A phenylalanine on a strand of the toxin HicA lies at the heart of this site, with a helix alongside. The binder is a nanobody (VHH) whose CDR2 pairs with that strand, backbone to backbone. All structures and binding effects described here come from computation, not measurement.

Target sequence: MIKVSALGSRNRKTFDDVMTEPPKSGIKWDDVVALIKAVGGTIKNNNGSRRKFQIGTTKFSTHEPHPKNVMDKGAVAGLKEWFVNCVGVDYE

Starting binder: EVQLVESGGGLVQPGRSLTLSCAASGFTSSFNMEGWYRQAPGKQRELVAAISPIFEIRADSVKGRFTISRDNAKNSIYLQMNSLRPEDTALYYCAAINTIKGISYWGQGTQVTVSS

Predicted complex (target, then binder):
Amino acid sequence: MIKVSALGSRNRKTFDDVMTEPPKSGIKWDDVVALIKAVGGTIKNNNGSRRKFQIGTTKFSTHEPHPKNVMDKGAVAGLKEWFVNCVGVDYE
Amino acid sequence: EVQLVESGGGLVQPGRSLTLSCAASGFTSSFNMEGWYRQAPGKQRELVAAISPIFEIRADSVKGRFTISRDNAKNSIYLQMNSLRPEDTALYYCAAINTIKGISYWGQGTQVTVSS
Repeated sequence: MIKVSALGSRNRKTFDDVMTEPPKSGIKWDDVVALIKAVGGTIKNNNGSRRKFQIGTTKFSTHEPHPKNVMDKGAVAGLKEWFVNCVGVDYE
Repeated sequence: EVQLVESGGGLVQPGRSLTLSCAASGFTSSFNMEGWYRQAPGKQRELVAAISPIFEIRADSVKGRFTISRDNAKNSIYLQMNSLRPEDTALYYCAAINTIKGISYWGQGTQVTVSS
């Protein structure tokens, strides 16, 4: 569960950017990593550029972008789907 | 137009395994994510697992017992369901989704019943 009201201003901006439709360009990987950690999640490095985010028992696997450290729009859309459908979002 | 055909459902005993299959045909370039959803009697449809070329999602409710995979040559996705429990009893749907445009295509569903 992501408690939106508990996010600091930097992580709240990142969260709002991820939740934007249509998927927003320019979202930085490091900002997403910071958001995941702030909500009690973990990140595991797999082989190569593969990364696994985990919050509770639910998981989101993707590739760390390079060279610009900017997330693909498709990955952003997938991340939003994961937040909404699996992690849960609480705006209280 | 995209058509999705699910198969592999049935009646199984608790603790057993099943593999669901979903074959896609038509304009398969019109979607970038595929997934398995389920709906049990009296409950809302829930995401079980999803896959794309660049990400994979696993739902909390299946606690790592289910694995999604894709065979690109066959335009098919699979759901490997292990350690089945009665609470996994549901109608399982395959979905193909354009996550950028918000367009989705759905199969008719295949019934999985887990009972002694």

Numbering is sequential along each chain and follows no antibody scheme. In the binder's CDR2, Ile54, Glu56 and Arg58 make backbone hydrogen bonds along the target strand from Thr58 to Thr62, while Phe55 and Ile57 meet target Phe60. From the framework, Leu47 rests on target Asn85 and Asp60 hydrogen-bonds to target Thr57. All edits are to the binder.

## Variant 1: Phe55Gln

Phe55 in CDR2 lies against target Phe60 and Gly78. The predicted affinity conferred by Phe55Gln trails that of the running best, the starting design. No reliable pose emerges, but a flexible, polar amide is probably a poor substitute for a ring on this nonpolar patch. Phe55 stays.

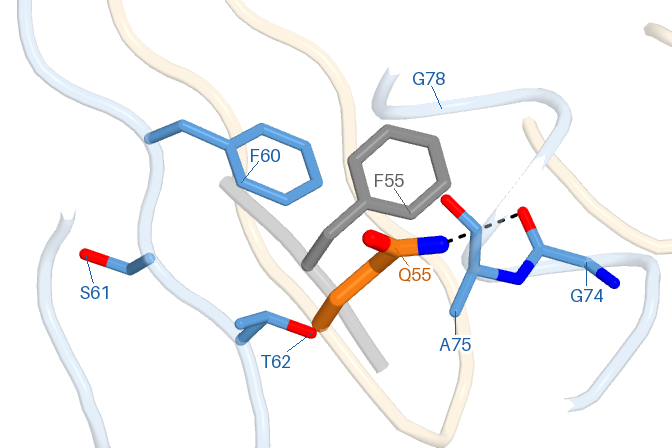
Phe55Gln, with the old side chain in gray, the new one in orange, and target residues including Phe60 and Gly78 in blue. These views use one predicted model apiece and draw its polar contacts as dashes; the text follows the consensus of the predictions, so the two can differ.

## Variant 2: Arg58Asp

Arg58 in CDR2 hydrogen-bonds through its backbone to target Thr58 and Lys59. With Arg58Asp, the binder is predicted to hold the target more firmly. The same bonds remain, so the contacts do not explain the gain. A likely cause is electrostatic, since a negative charge replaces a positive one beside target Lys59. This variant becomes the running best.

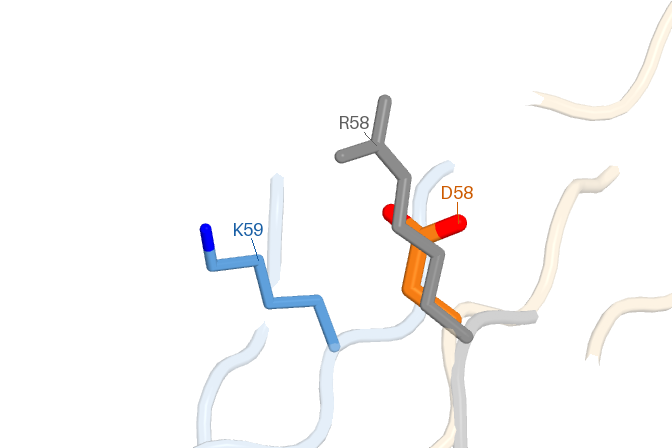
Arg58Asp beside target Lys59.

## Variant 3: Asp58Tyr

Asp58Tyr puts an aromatic ring where aspartate makes backbone bonds to target Thr58 and Lys59. Should it be adopted, the target is expected to be held far more weakly. The variant cannot be placed with confidence. Losing the charge next to the target's lysine may be the cost, perhaps compounded by bulk. Asp58 stays.

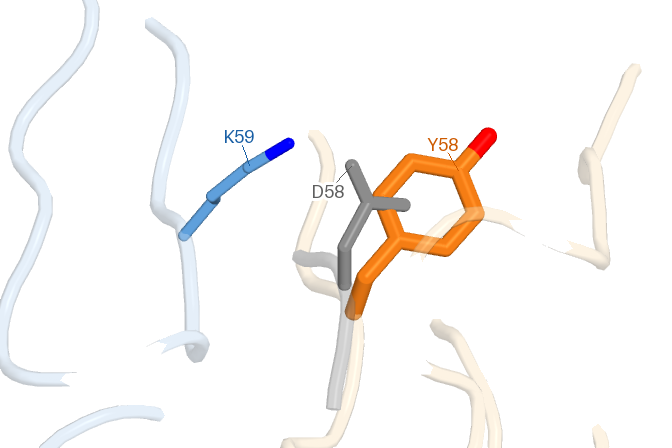
Asp58Tyr with target Lys59.

## Variant 4: Phe55Pro

Phe55Pro exchanges the ring that contacts target Phe60 and Gly78 for one closed onto the backbone. With this edit, the binder is expected to bind far less tightly, and its pose is uncertain. Proline restricts backbone angles and lacks an amide hydrogen, so it may distort the stretch of CDR2 that pairs with the target. The edit is dropped.

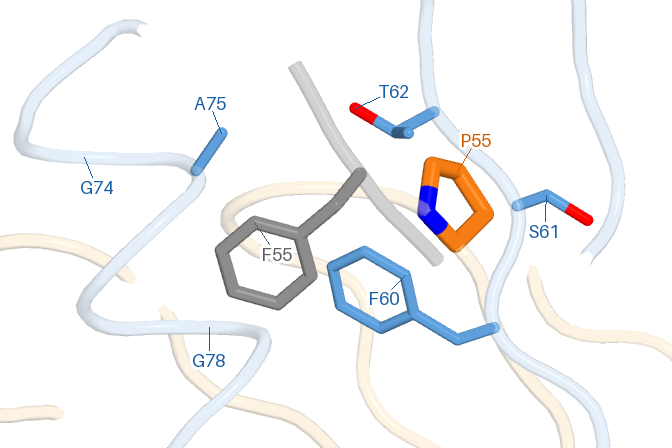
Phe55Pro laid onto the earlier design's pose, near target Phe60, Ser61 and Gly78.

## Variant 5: Asp58Leu

Asp58Leu sets a nonpolar side chain of similar shape on the backbone bonded to target Thr58 and Lys59. As far as predicted binding goes, the edit is strongly detrimental. There is no dependable pose to inspect. Because leucine branches as aspartate does, the loss suggests that charge or polarity matters more here than shape. Asp58 is retained.

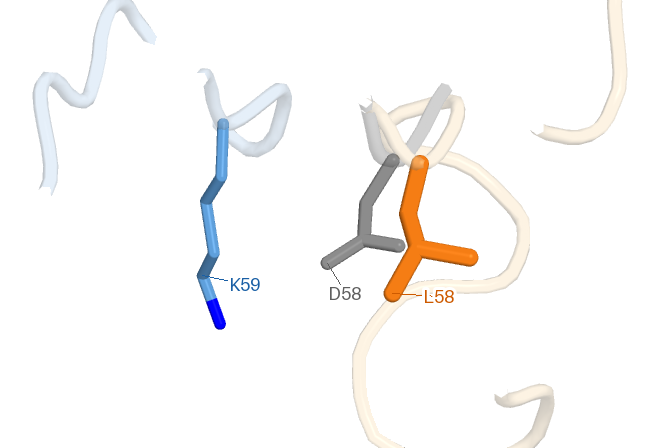
Asp58Leu overlaid on the earlier design's pose, beside target Lys59.

## Variant 6: Ile57Arg

Ile57 in CDR2 nestles against target Phe60 on the strand and Trp82 on the helix. Carrying Ile57Arg, the binder is greatly impaired in computed binding relative to the running best. Its placement is unresolved. Burying a long, charged side chain against two aromatic residues probably costs too much in lost hydration. Ile57 stays.

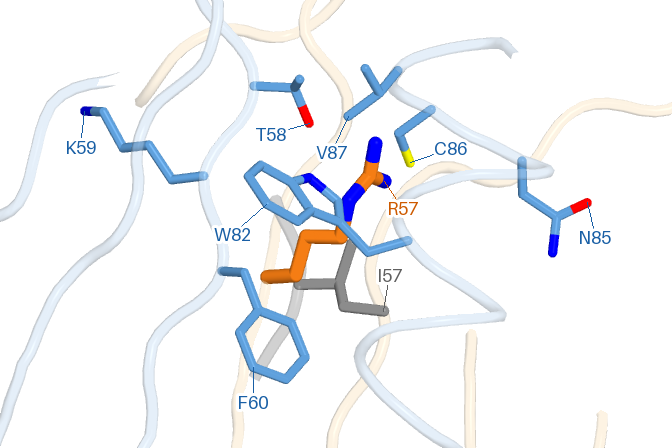
Ile57Arg laid onto the earlier design's pose, with target Phe60, Trp82 and Cys86.

## Variant 7: Asp58His

Asp58His brings an imidazole to the position whose backbone pairs with target Thr58 and Lys59. The modelled affinity it confers falls below that of the running best. Both backbone bonds survive, which points to the side chain. Histidine is polar but mostly neutral, and presumably lacks aspartate's attraction to the target's lysine. The edit is not kept.

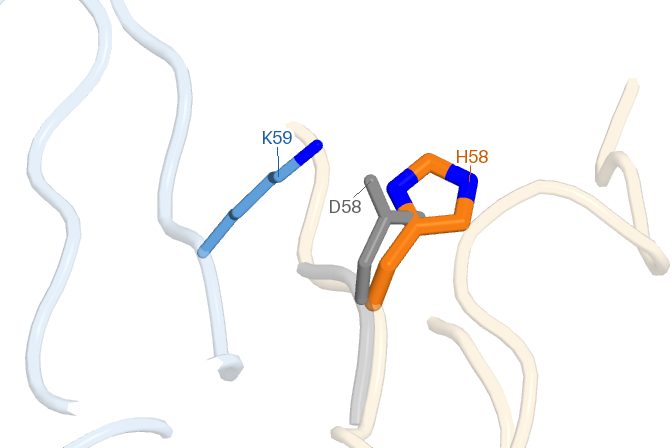
Asp58His next to target Lys59.

## Variant 8: Phe55Thr

Phe55Thr trades the ring on target Phe60 and Gly78 for a small, branched side chain. With it, the binder is predicted to hold the target about as firmly. Thr55 keeps target Phe60 and touches Ala75 in place of Gly78. Elsewhere, binder Ile57 and Thr99 gain contact with target Glu81, and binder Asp60 settles against target Thr57. These adjustments may offset the missing ring. The running best keeps Phe55.

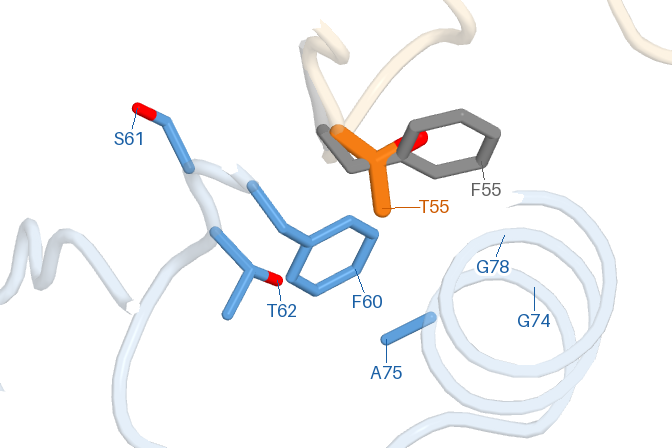
Phe55Thr among target Phe60, Ala75 and Gly78.

## Variant 9: Ile57Tyr

Ile57Tyr places a phenol ring where isoleucine meets target Phe60 and Trp82. Should it be adopted, the prediction is a much weaker hold on the target. No trustworthy pose results. Aromatic neighbours can favor another ring, but this one may be too wide and rigid for the space between strand and helix. Ile57 remains.

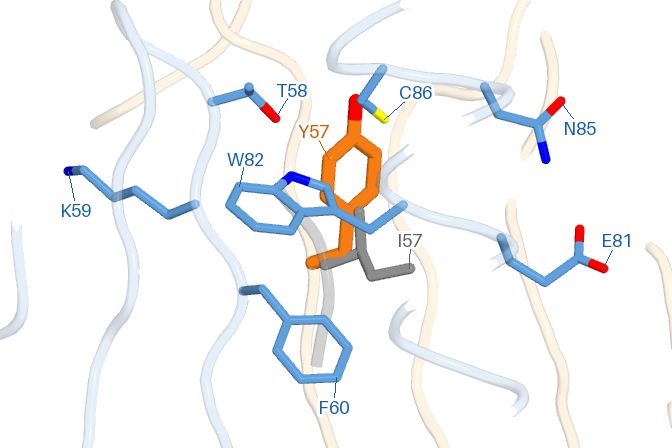
Ile57Tyr superimposed on the earlier design's pose, near target Phe60, Glu81 and Trp82.

## Variant 10: Met33Lys

Met33 in CDR1 only grazes target Glu81. With Met33Lys, the binder is expected to bind about as tightly as the running best. Lys33 forms a salt bridge with that glutamate, while binder Ile54 loses contact with target Asp72 and binder Ile100 with target Pro23. The changes may cancel, and exposed salt bridges often add little because water competes for both charges. Met33 stays.

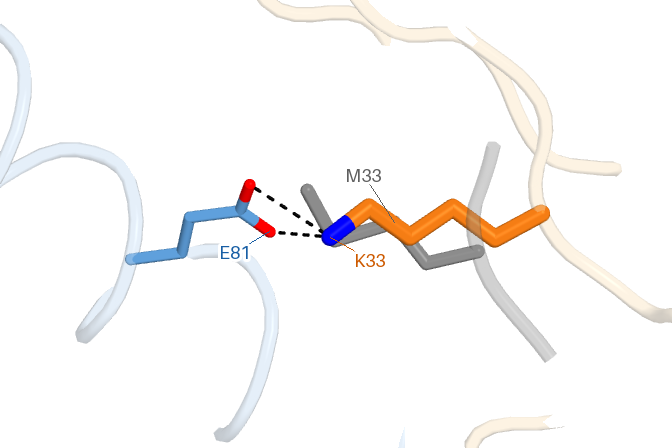
Met33Lys with target Glu81.

## Variant 11: Phe55Arg

Phe55Arg introduces a positive charge where phenylalanine rests on target Phe60 and Gly78. For binding the target, the edit is computed to be highly detrimental. The pose is too uncertain to assign contacts. A long, strongly hydrated side chain probably fits poorly against a ring and the bare helix surface at a glycine. The edit is set aside.

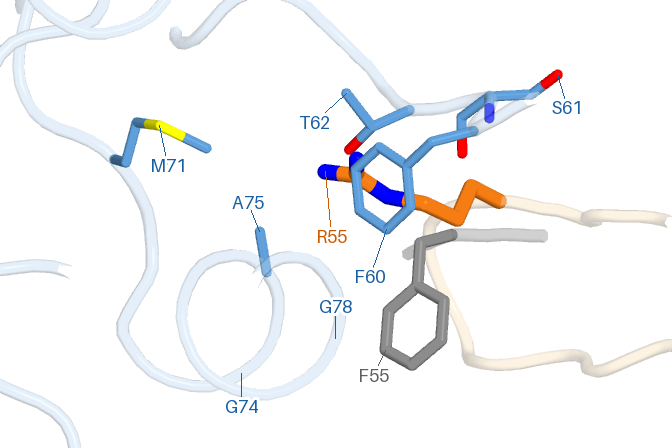
Phe55Arg laid onto the earlier design's pose, with target Phe60, Met71 and Gly78.

## Variant 12: Ile57Thr

Ile57Thr keeps the branching of the residue touching target Phe60 and Trp82, but shortens it and adds a hydroxyl. Carrying this edit, the binder is predicted to be severely impaired relative to the running best. It has no well-defined pose. Threonine likely underfills the space and brings a polar group into nonpolar surroundings. Ile57 is kept.

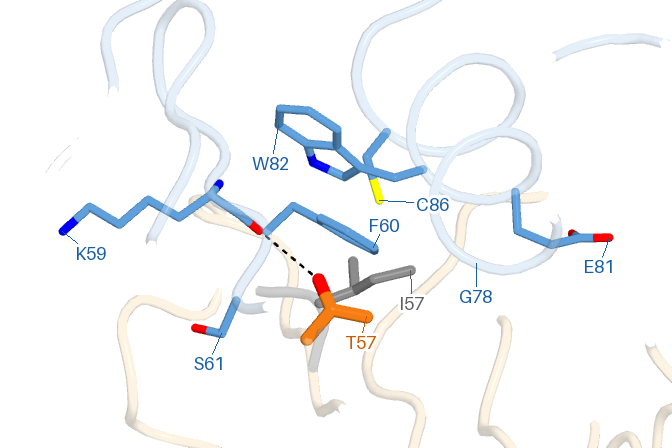
Ile57Thr near target Phe60, Gly78 and Trp82.

## Variant 13: Ile57Trp

Ile57Trp puts the largest side chain in place of the isoleucine against target Phe60 and Trp82. The affinity predicted for it lags far behind that of the running best. The complex cannot be modelled reliably. Hydrophobicity alone seems insufficient here, as the rigid indole probably cannot fit without pushing the paired strands apart. The edit is dropped.

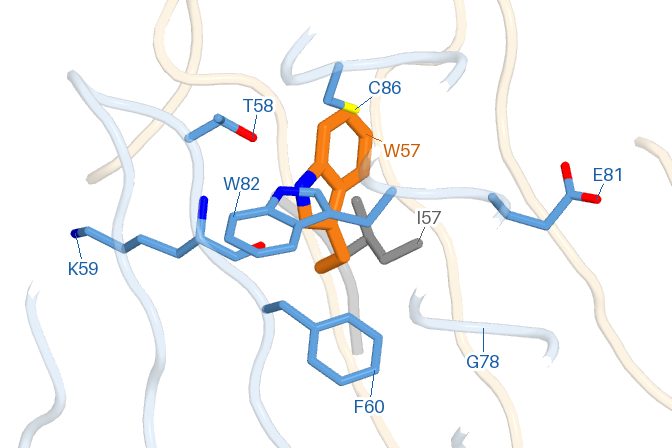
Ile57Trp overlaid on the earlier design's pose, among target Phe60, Trp82 and Cys86.

## Variant 14: Thr99Leu

Thr99 in CDR3 makes only glancing contact with Ala77 on the target helix. With Thr99Leu, the modelled binder holds the target far more firmly. Leu99 lies against target Ala77 and Glu81, and binder Asp60 gains packing with target Thr57 and Thr58. Leucine's longer nonpolar reach probably lets it cover the alanine's methyl group and the aliphatic stem of the glutamate. This variant, carrying Asp58 and Leu99, becomes the running best.

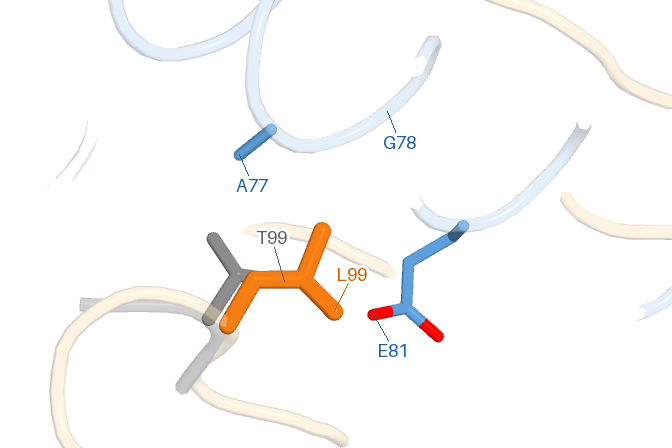
Thr99Leu with target Ala77, Gly78 and Glu81.

## Variant 15: Phe55Met

Phe55Met swaps the ring against target Phe60 and Gly78 for a flexible nonpolar chain. Should it be adopted, the target is predicted to be held much more weakly. Met55 touches the same two residues, so the contacts leave the loss unexplained. The position may prefer a ring or a compact branched group, which gives up less freedom on binding than a long chain. Phe55 stays.

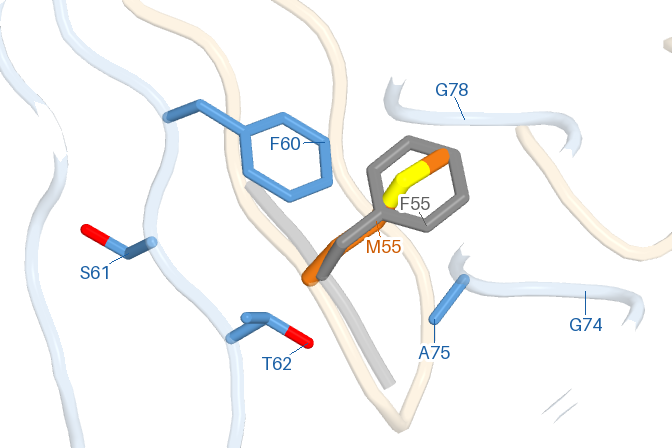
Phe55Met near target Phe60, Ala75 and Gly78.

## Variant 16: Ile57Leu

Ile57Leu moves the branch point of the side chain that contacts target Phe60 and Trp82. With it, the binder is expected to bind roughly as tightly as the running best. Leu57 keeps both partners. Binder Asp58 gains a salt bridge and packing with target Lys59, plus a hydrogen bond to its backbone, while binder Leu47 and Asp60 lose packing with target Cys86 and Thr57, respectively. Matching volume and hydrophobicity likely explain the tie. Ile57 is retained.

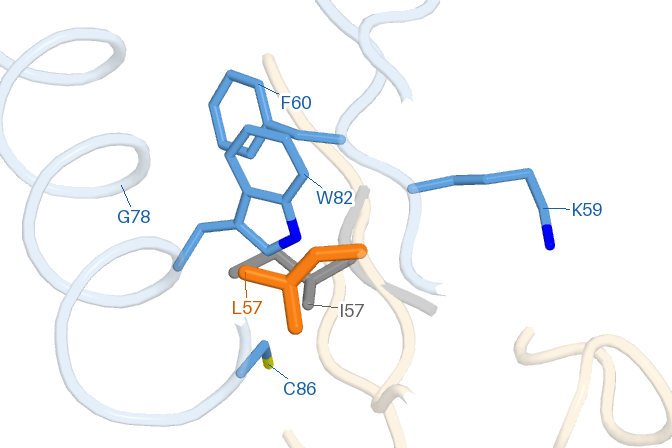
Ile57Leu with target Lys59, Phe60 and Trp82.

## Variant 17: Ile57Met

Ile57Met gives the position against target Phe60 and Trp82 a longer, unbranched side chain. Carrying it, the binder is improved in predicted binding relative to the running best. Met57 keeps both aromatic contacts and also reaches target Gly78, Glu81 and Cys86, probably because a slim, flexible chain can follow the groove between strand and helix.

Binder Asp58 adds a salt bridge to target Lys59 and a hydrogen bond to its backbone, though both also appear with Leu57 for no net gain. Binder Asp60 gains a hydrogen bond to the backbone of target Thr58 and loses packing with Thr57. The edit is carried forward.

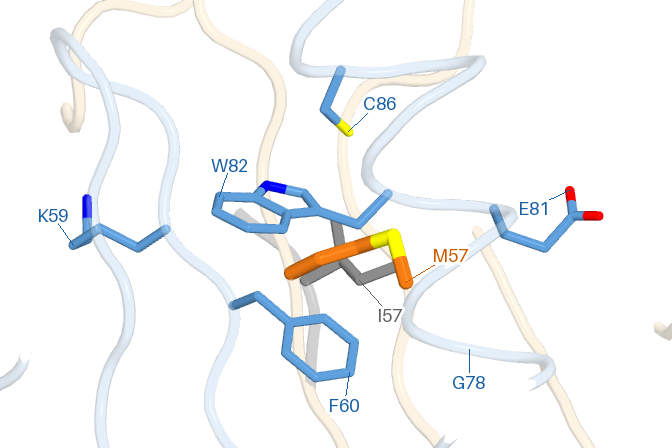
Ile57Met among target Phe60, Gly78, Glu81, Trp82 and Cys86.

## The overall best design

The best design combines Arg58Asp, Thr99Leu and Ile57Met. It is predicted to bind far better than the start, and its interface is modelled with confidence.

Final binder: EVQLVESGGGLVQPGRSLTLSCAASGFTSSFNMEGWYRQAPGKQRELVAAISPIFEMDADSVKGRFTISRDNAKNSIYLQMNSLRPEDTALYYCAAINLIKGISYWGQGTQVTVSS

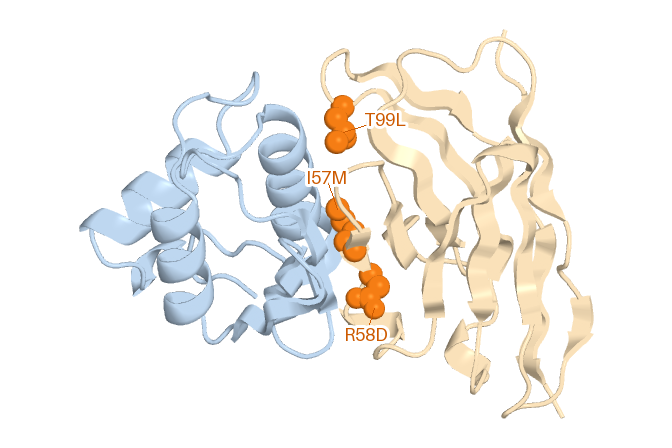
The whole final complex, with the target in pale blue, the binder in pale orange, and binder Met57, Asp58 and Leu99 as orange spheres.

Against HicA, the predictions favor a CDR2 that pairs with the target strand through the backbone of binder positions 54, 56 and 58, with framework Asp60 bonding to target Thr57 and Thr58. Binder position 57 needs a nonpolar side chain without a ring against target Phe60 and Trp82. Methionine ranks highest, followed by isoleucine and leucine. Position 58 does best with aspartate, whose charge complements target Lys59, and position 99 with leucine lying across target Ala77 and Glu81. Phenylalanine suits position 55, with threonine comparable in the one background tried.

The predictions disfavor arginine, threonine or large aromatics at binder position 57, and positive or neutral replacements for Asp58. At position 55 they argue against proline and the flexible chains of glutamine, arginine and methionine. An added salt bridge from binder position 33 to target Glu81 brings no clear computed benefit.